# Side-chain replacements in a nanobody designed against SmaPI

The target was SmaPI from *Serratia*.

Target sequence: MASSLVLPSAQSLAGEWQVARGDTQCRVALRADKQPAANGYQLQDEQQCLQTLLTAPAAGWRPAPDGIALLQADGATLAFFSRDGDVYRHRIGDEDGLTLKALD

Starting nanobody, numbered sequentially along the chain: EVQLVESGGGVVQPGGSLRLSCAASGFTISDGAGYWYRQAAGIERELIASISAGGRTMYVDSVKGRFTISRDNSENTMYLQMNSLRAEDTGLYYCAAMGWTEDGPYGFYWGQGTLVTVSS

Predicted structure:
């Protein structure tokens, strides 16, 4: 019998987060305000920094039981970060590892 | 009542193909994102592919070029076409979906899993 994973609320994950790869770091806000066009929640990247780490602008985010997805404006998954302890890791499977972690 | 039911798993030789199906009931599968996960013995369930409400796909590197996620909205069913299978693809395959309304997600649902065994 497979266990159901609990979906974390947007409120529990909302806050300031860091997306990083190597020496490049982007501070973003994951907001609990809805982004209905993306089937998700609002993401603020005021310095448009994520474009330097990802293949397209990030316009939203969505919780999952095992991670966090960053979304394009139409809801397409731009990046999925799987939870690994205190850090979420992008599953590219190579050495330039992209990470997501909450800032206190 | 929301359900996702996988089918299509089985035993296959290396290099072979399988097509997994994930039939949804109780919600419209195209209203939100759909996902395929896999779980090999001794490790945690891991995402391998996703498809957005608009049909855009993402794959992890280990399956890119070999697996294709798709769906047929008229049959309310999502699929995973698995080609060029390898022994390391052996595991339980789970479909998952997020149900979504204007009020936000109303659930993240899992299927029961279907076993894929790749062995000679």
């Amino acid at each position: 019998m497979a266990s159901s994973l609990v979906l974390p609320s947007a409120q529990s994950l909302a806050g300031e987060w860091q997306v990083a790869r190597g020496d490049t770091q982007c501070r973003v806000a994951l907001r609990a305000d809805k982004q209905p066009a993306a089937n998700g929640y609002q993401l603020q990247d005021e310095q448009q920094c994520l474009q330097t780490l990802l293949t397209a602008p990030a316009a939203g985010w969505r919780p999952a039981p095992d991670g966090i997805a960053l979304l394009q404006a139409d809801g397409a998954t731009l990046a999925f970060f799987s939870r690994d302890g205190d850090v979420y890791r992008h599953r590219i499977g190579d050495e330039d590892g992209l990470t997501l972690k909450a800032l206190d | 009542e929301v359900q996702l039911v996988e089918s299509g798993g089985g035993v296959v030789q290396p290099g072979g193909s399988l097509r997994l199906s994930c039939a949804a009931s109780g919600f419209t599968i195209s209203d939100g994102a759909g996902y395929w996960y896999r779980q090999a013995a001794g490790i945690e369930r891991e995402l391998i592919a996703s498809i957005s409400a608009g049909g855009r796909t993402m794959y992890v590197d280990s399956v890119k070029g070999r697996f294709t996620i798709s769906r047929d909205n008229s049959e309310n069913t999502m699929y995973l076409q698995m080609n060029s299978l390898r022994a390391e693809d052996t595991g339980l395959y789970y479909c998952a979906a997020m149900g979504w309304t204007e009020d936000g997600p109303y659930g993240f649902y899992w299927g029961q899993g279907t076993l894929v065994t790749v062995s000679s």

All structures and effects described here came from computation, and none was measured by experiment.

## 1. Y106F

Predicted affinity for the target after Y106F was essentially unchanged. Neither tyrosine nor phenylalanine at this CDR3 position kept up a contact with SmaPI, so the hydroxyl had no lasting target partner to lose. Elsewhere, the backbone of binder D31 gained a hydrogen bond to target N39. The starting design remained the parent sequence.

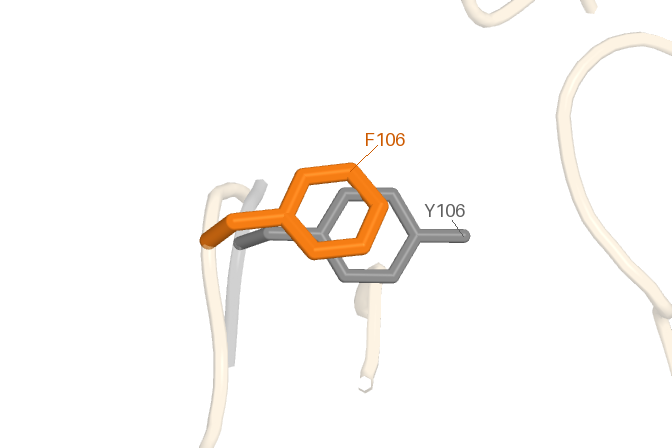
Y106F, with no target residue near enough to draw; close-ups show the old side chain in gray, the new one in orange and any target residues in blue. Dashes in these pictures mark polar contacts in a single prediction; the description keeps to bonds found in a majority of the models.

## 2. W100Y

This trial introduced W100Y, and predicted affinity worsened. The CDR3 tryptophan had lain against target N39, G40 and Y41, whereas the tyrosine could not be placed with any certainty. Glycine leaves the backbone accessible to a flat ring, and the broad indole probably covered this surface better than a single ring could. Tryptophan was retained.

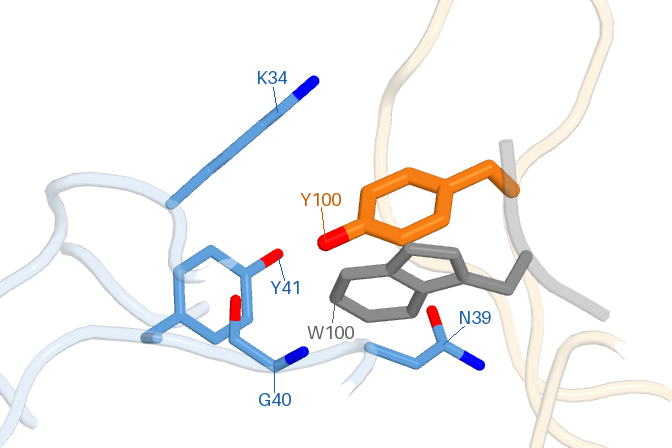
W100Y with target K34, N39, G40 and Y41.

## 3. M58Y

For the M58Y variant, modelled binding showed a large gain over the parent sequence. The CDR2 methionine had rested on target T77 alone. Tyrosine reached T77, F80 and H90, and formed hydrogen bonds to H90 and the backbone of F80.

A rigid ring tipped with a hydroxyl can supply packing and polar bonds together, which probably explained the gain. It came despite the loss of a hydrogen bond between binder R56 and target Q72. The variant became the parent sequence.

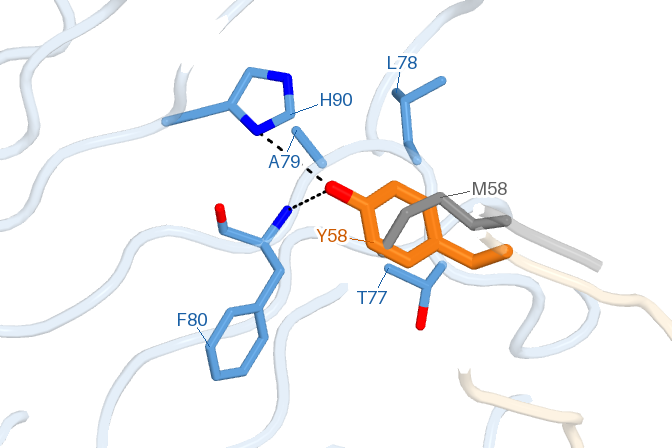
M58Y with target T77, L78, A79, F80 and H90.

## 4. Y106F

Computed affinity after Y106F, now made alongside binder Y58, was reduced. Again neither ring engaged the target steadily, and the only other change was a new hydrogen bond between the backbone of binder L47 and target D66. The contacts did not explain the decline, and the replacement was dropped.

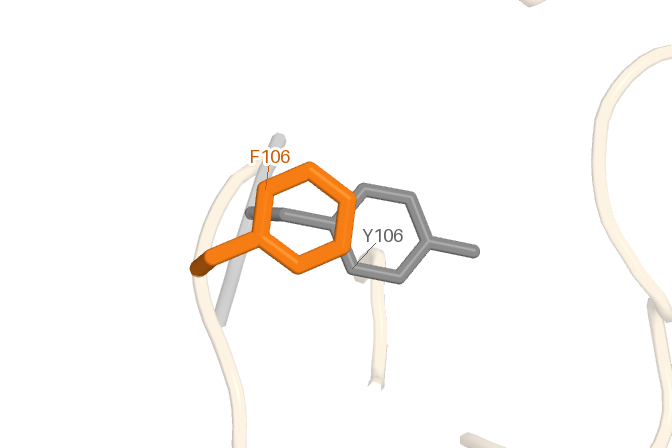
Y106F, with no target residue within drawing range.

## 5. M98S

M98S was tried next, and predicted affinity worsened sharply. The CDR3 methionine had packed against target L7 and R62, but serine only grazed R62. A long, flexible, nonpolar side chain suits both a leucine and the hydrocarbon stem of an arginine, and serine was presumably too short and polar to fill that space.

Contacts gained elsewhere did not compensate: hydrogen bonds from binder Y35 and R56 to target R62 and Q72, respectively, and packing of binder W100 against target K34. Methionine stayed.

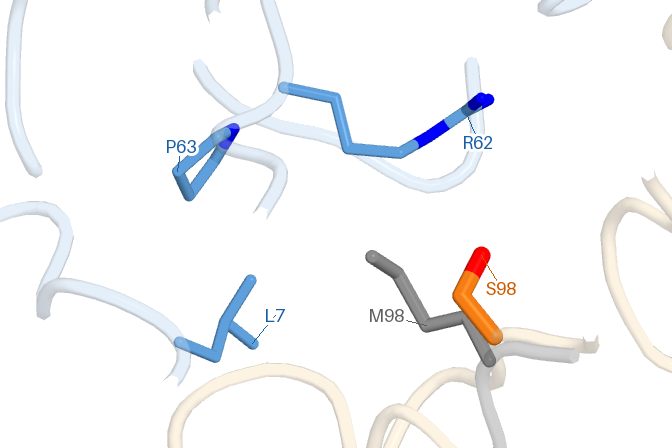
M98S with target L7, R62 and P63.

## 6. A33V

Modelled binding of the A33V variant showed a gain over the parent sequence. Alanine at this CDR1 position had scarcely reached target R62, whereas valine packed against it. Binder W100 also came into contact with that arginine. The two added methyl groups seem to have filled spare room and tightened the fit around it. The replacement joined M58Y in the parent sequence.

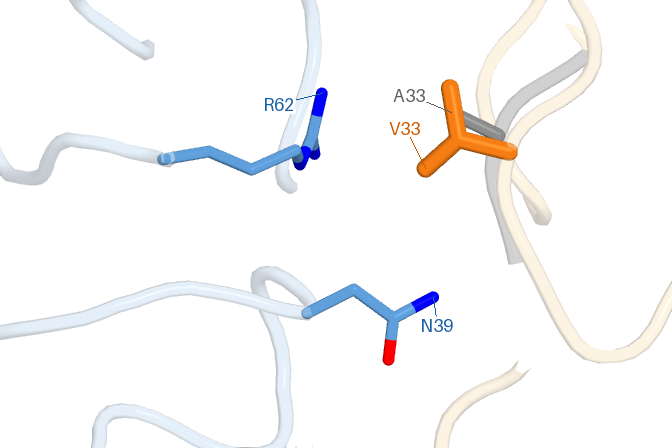
A33V with target N39 and R62.

## 7. T101D

Expected affinity after T101D was about the same. Neither side chain at this CDR3 position held a contact with the target, which may be why the added negative charge mattered little. Framework residue E44 lost its packing against target M1 without evident cost. The replacement was not kept.

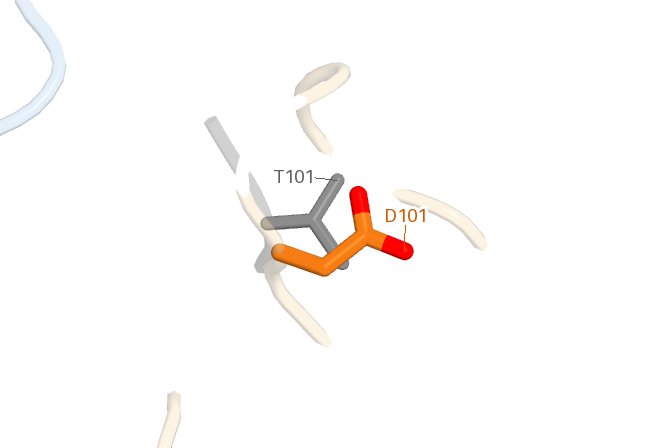
T101D, with no target residue close enough to show.

## 8. Y106F

Y106F was made with binder V33 and Y58 both present, and predicted affinity was maintained. As before, neither residue had a stable target contact. Removing this hydroxyl had thus been neutral in two backgrounds and unfavorable in another, and tyrosine remained.

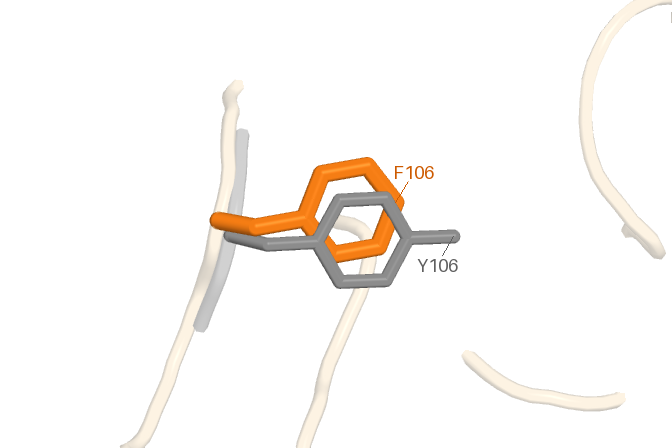
Y106F, with no target residue near enough to appear.

## 9. A53S

In modelled binding, the A53S variant was on a par with the parent sequence. The CDR2 alanine had only brushed target N39, and serine formed a hydrogen bond to it. Meanwhile, binder W100 lost its packing against target R62. The changes may have offset each other, or the new bond may merely have replaced one to water. Alanine was retained.

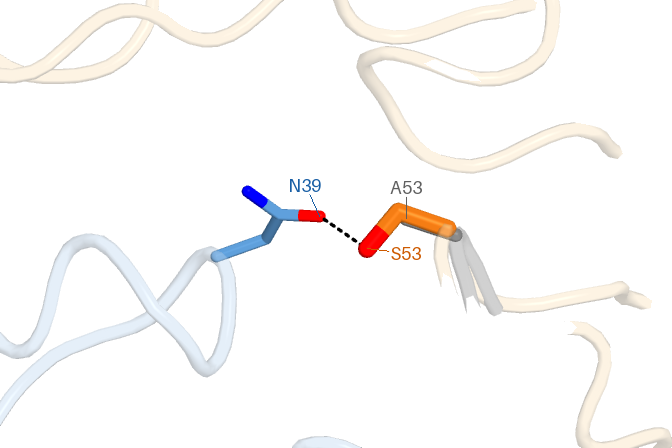
A53S with target N39.

## 10. E102D

Predicted affinity after E102D was essentially unchanged. Both acidic side chains at this CDR3 position made only glancing contact with target K34 and P36. Removing one methylene preserved the charge and apparently disturbed nothing of consequence, so the parent sequence stood.

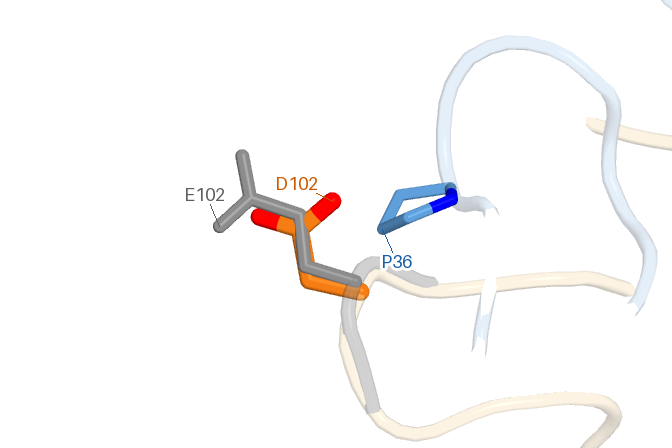
E102D with target P36.

## 11. Y58N

This trial introduced Y58N, and computed affinity worsened greatly. In the parent sequence as now modelled, the tyrosine lay across target T77, A79 and F80 and hydrogen-bonded to the F80 backbone. Asparagine reached only T77, packing against it and bonding to its backbone. Packing was also lost between binder E44, D61 and W100 and target M1, G93 and R62, respectively.

Taken with the earlier methionine result, this suggested that the position needed the reach and ring of tyrosine, for which a shorter polar group was no substitute. Tyrosine was kept.

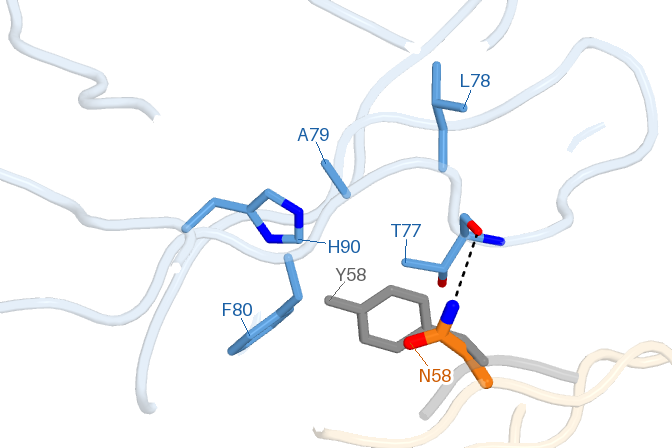
Y58N with target T77, L78, A79, F80 and H90.

## 12. G32S

The G32S variant roughly matched the parent sequence in predicted binding. The CDR1 glycine had been in marginal contact with target N39, and serine made no persistent contact. The added side chain appeared to be tolerated without finding a partner on the target, and it was not carried forward.

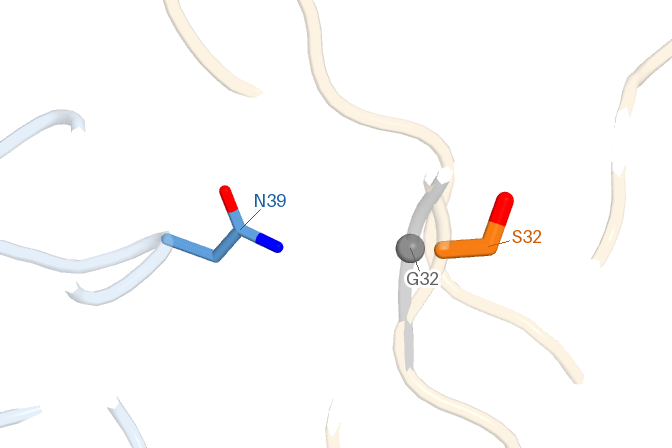
G32S with target N39.

## 13. T28S

Modelled affinity after T28S was about the same. This CDR1 position had no regular target contact before or after, so the methyl group of threonine probably contributed little to recognition. Binder E44 again lost its packing against target M1. The parent sequence was left as it was.

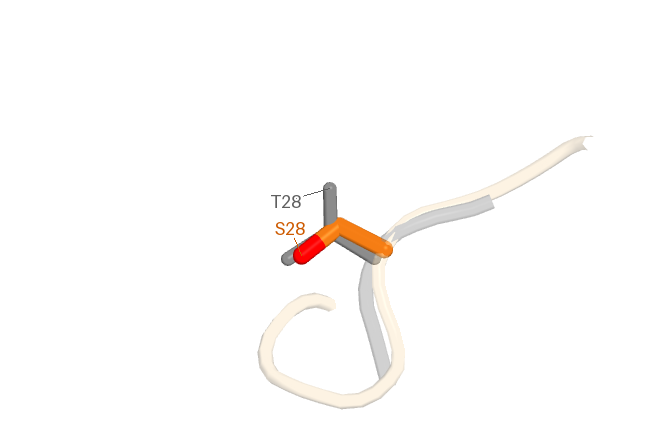
T28S, with no target residue close enough to draw.

## 14. R56Y

R56Y was introduced, and predicted affinity worsened. The CDR2 arginine had formed a salt bridge with target D74 and leaned on A76. Tyrosine packed against both and hydrogen-bonded to D74, but a neutral hydroxyl was probably a poorer partner for the carboxylate than a positive charge had been.

Other shifts may have contributed: binder P105 gained packing with target Y41, while binder E44 and W100 lost theirs with target M1 and R62. Arginine was retained.

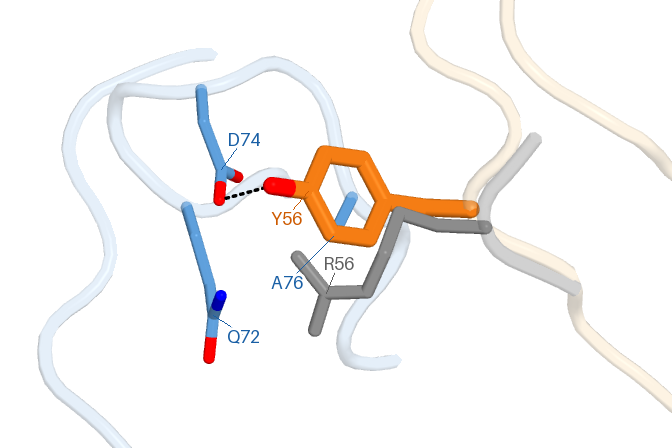
R56Y with target Q72, D74 and A76.

## 15. S50N

Computed binding of the S50N variant was level with that of the parent sequence. The CDR2 serine had hardly met target T77, and the longer asparagine formed a hydrogen bond to it. Binder P105 gained packing with target Y41, and binder D61 lost packing with target G93. The cost of stripping water from an amide may have cancelled the value of its bond. Serine stayed.

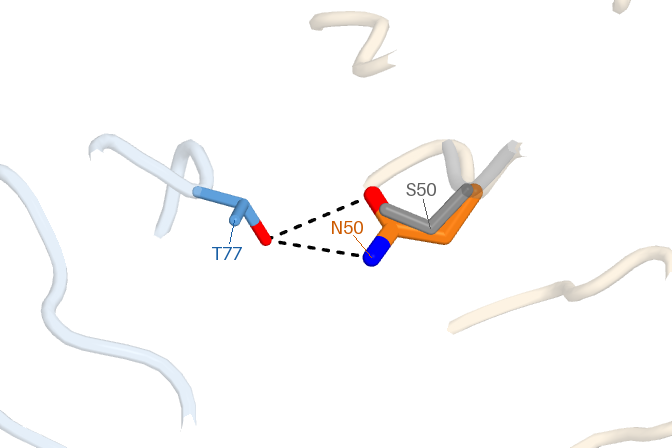
S50N with target T77.

## 16. A53H

Expected affinity after A53H was essentially unchanged. Where alanine had just skimmed target N39, histidine packed against A38 and N39 and hydrogen-bonded to the backbone of A37. The backbone of binder D31 also bonded to target N39, and binder P105 met target Y41.

Against these gains, binder E44 and W100 lost packing with target M1 and R62. Both larger residues tried here had cost W100 that contact, which may have offset their new bonds. Histidine was not adopted.

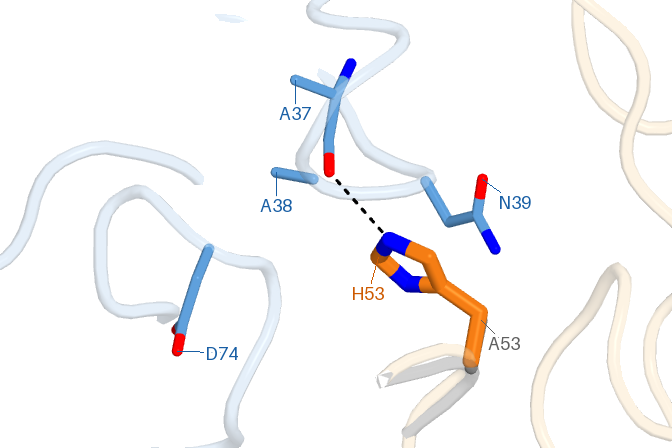
A53H with target A37, A38, N39 and D74.

## 17. D31E

This trial introduced D31E, and predicted affinity was maintained. The CDR1 aspartate had touched target N39 only lightly. Glutamate bonded to N39 through its own backbone, as aspartate had in some other variants, so the longer side chain apparently added little. Binder E44 and D61 lost packing with target M1 and G93. The replacement was not kept.

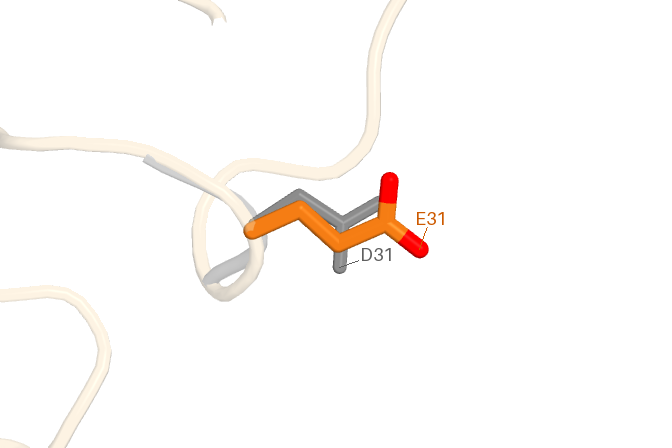
D31E, with no target residue near enough to show.

## The resulting design and the preferences of SmaPI

The best design carried A33V and M58Y. Its predicted binding was far better than that of the starting nanobody, and its interface was modelled with confidence.

Final sequence: EVQLVESGGGVVQPGGSLRLSCAASGFTISDGVGYWYRQAAGIERELIASISAGGRTYYVDSVKGRFTISRDNSENTMYLQMNSLRAEDTGLYYCAAMGWTEDGPYGFYWGQGTLVTVSS

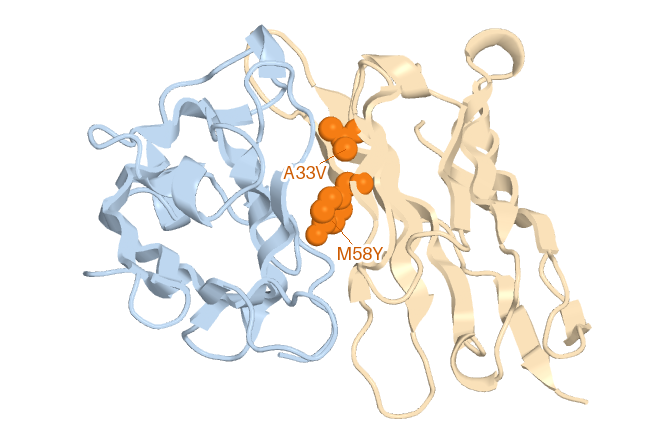
The whole final complex, with the target in pale blue, the binder in pale orange and the side chains changed by A33V and M58Y as orange spheres.

The predictions favored close packing on two target surfaces. At target T77, A79 and F80, they favored tyrosine at binder position 58, with its broad ring and its hydrogen bond to the target backbone. Around target L7, R62 and N39 to Y41, they favored a long nonpolar methionine at binder position 98, a broad tryptophan at 100 and a compact, branched valine at 33. Opposite target D74, positively charged arginine was preferred at position 56.

Other binder residues supported the modelled interface but were never varied. P105 and F108 met target L7, R45 and W110 met L5, F108 and W110 met P65, L47 met F80, and Y37 hydrogen-bonded to D66.

The predictions argued against shrinking binder residues 58, 98 or 100, or trading the charge at 56 for a neutral ring. They offered no reward for conservative replacements at the margins, or for extra hydrogen bonds from positions 50 and 53, each of which came with packing lost elsewhere.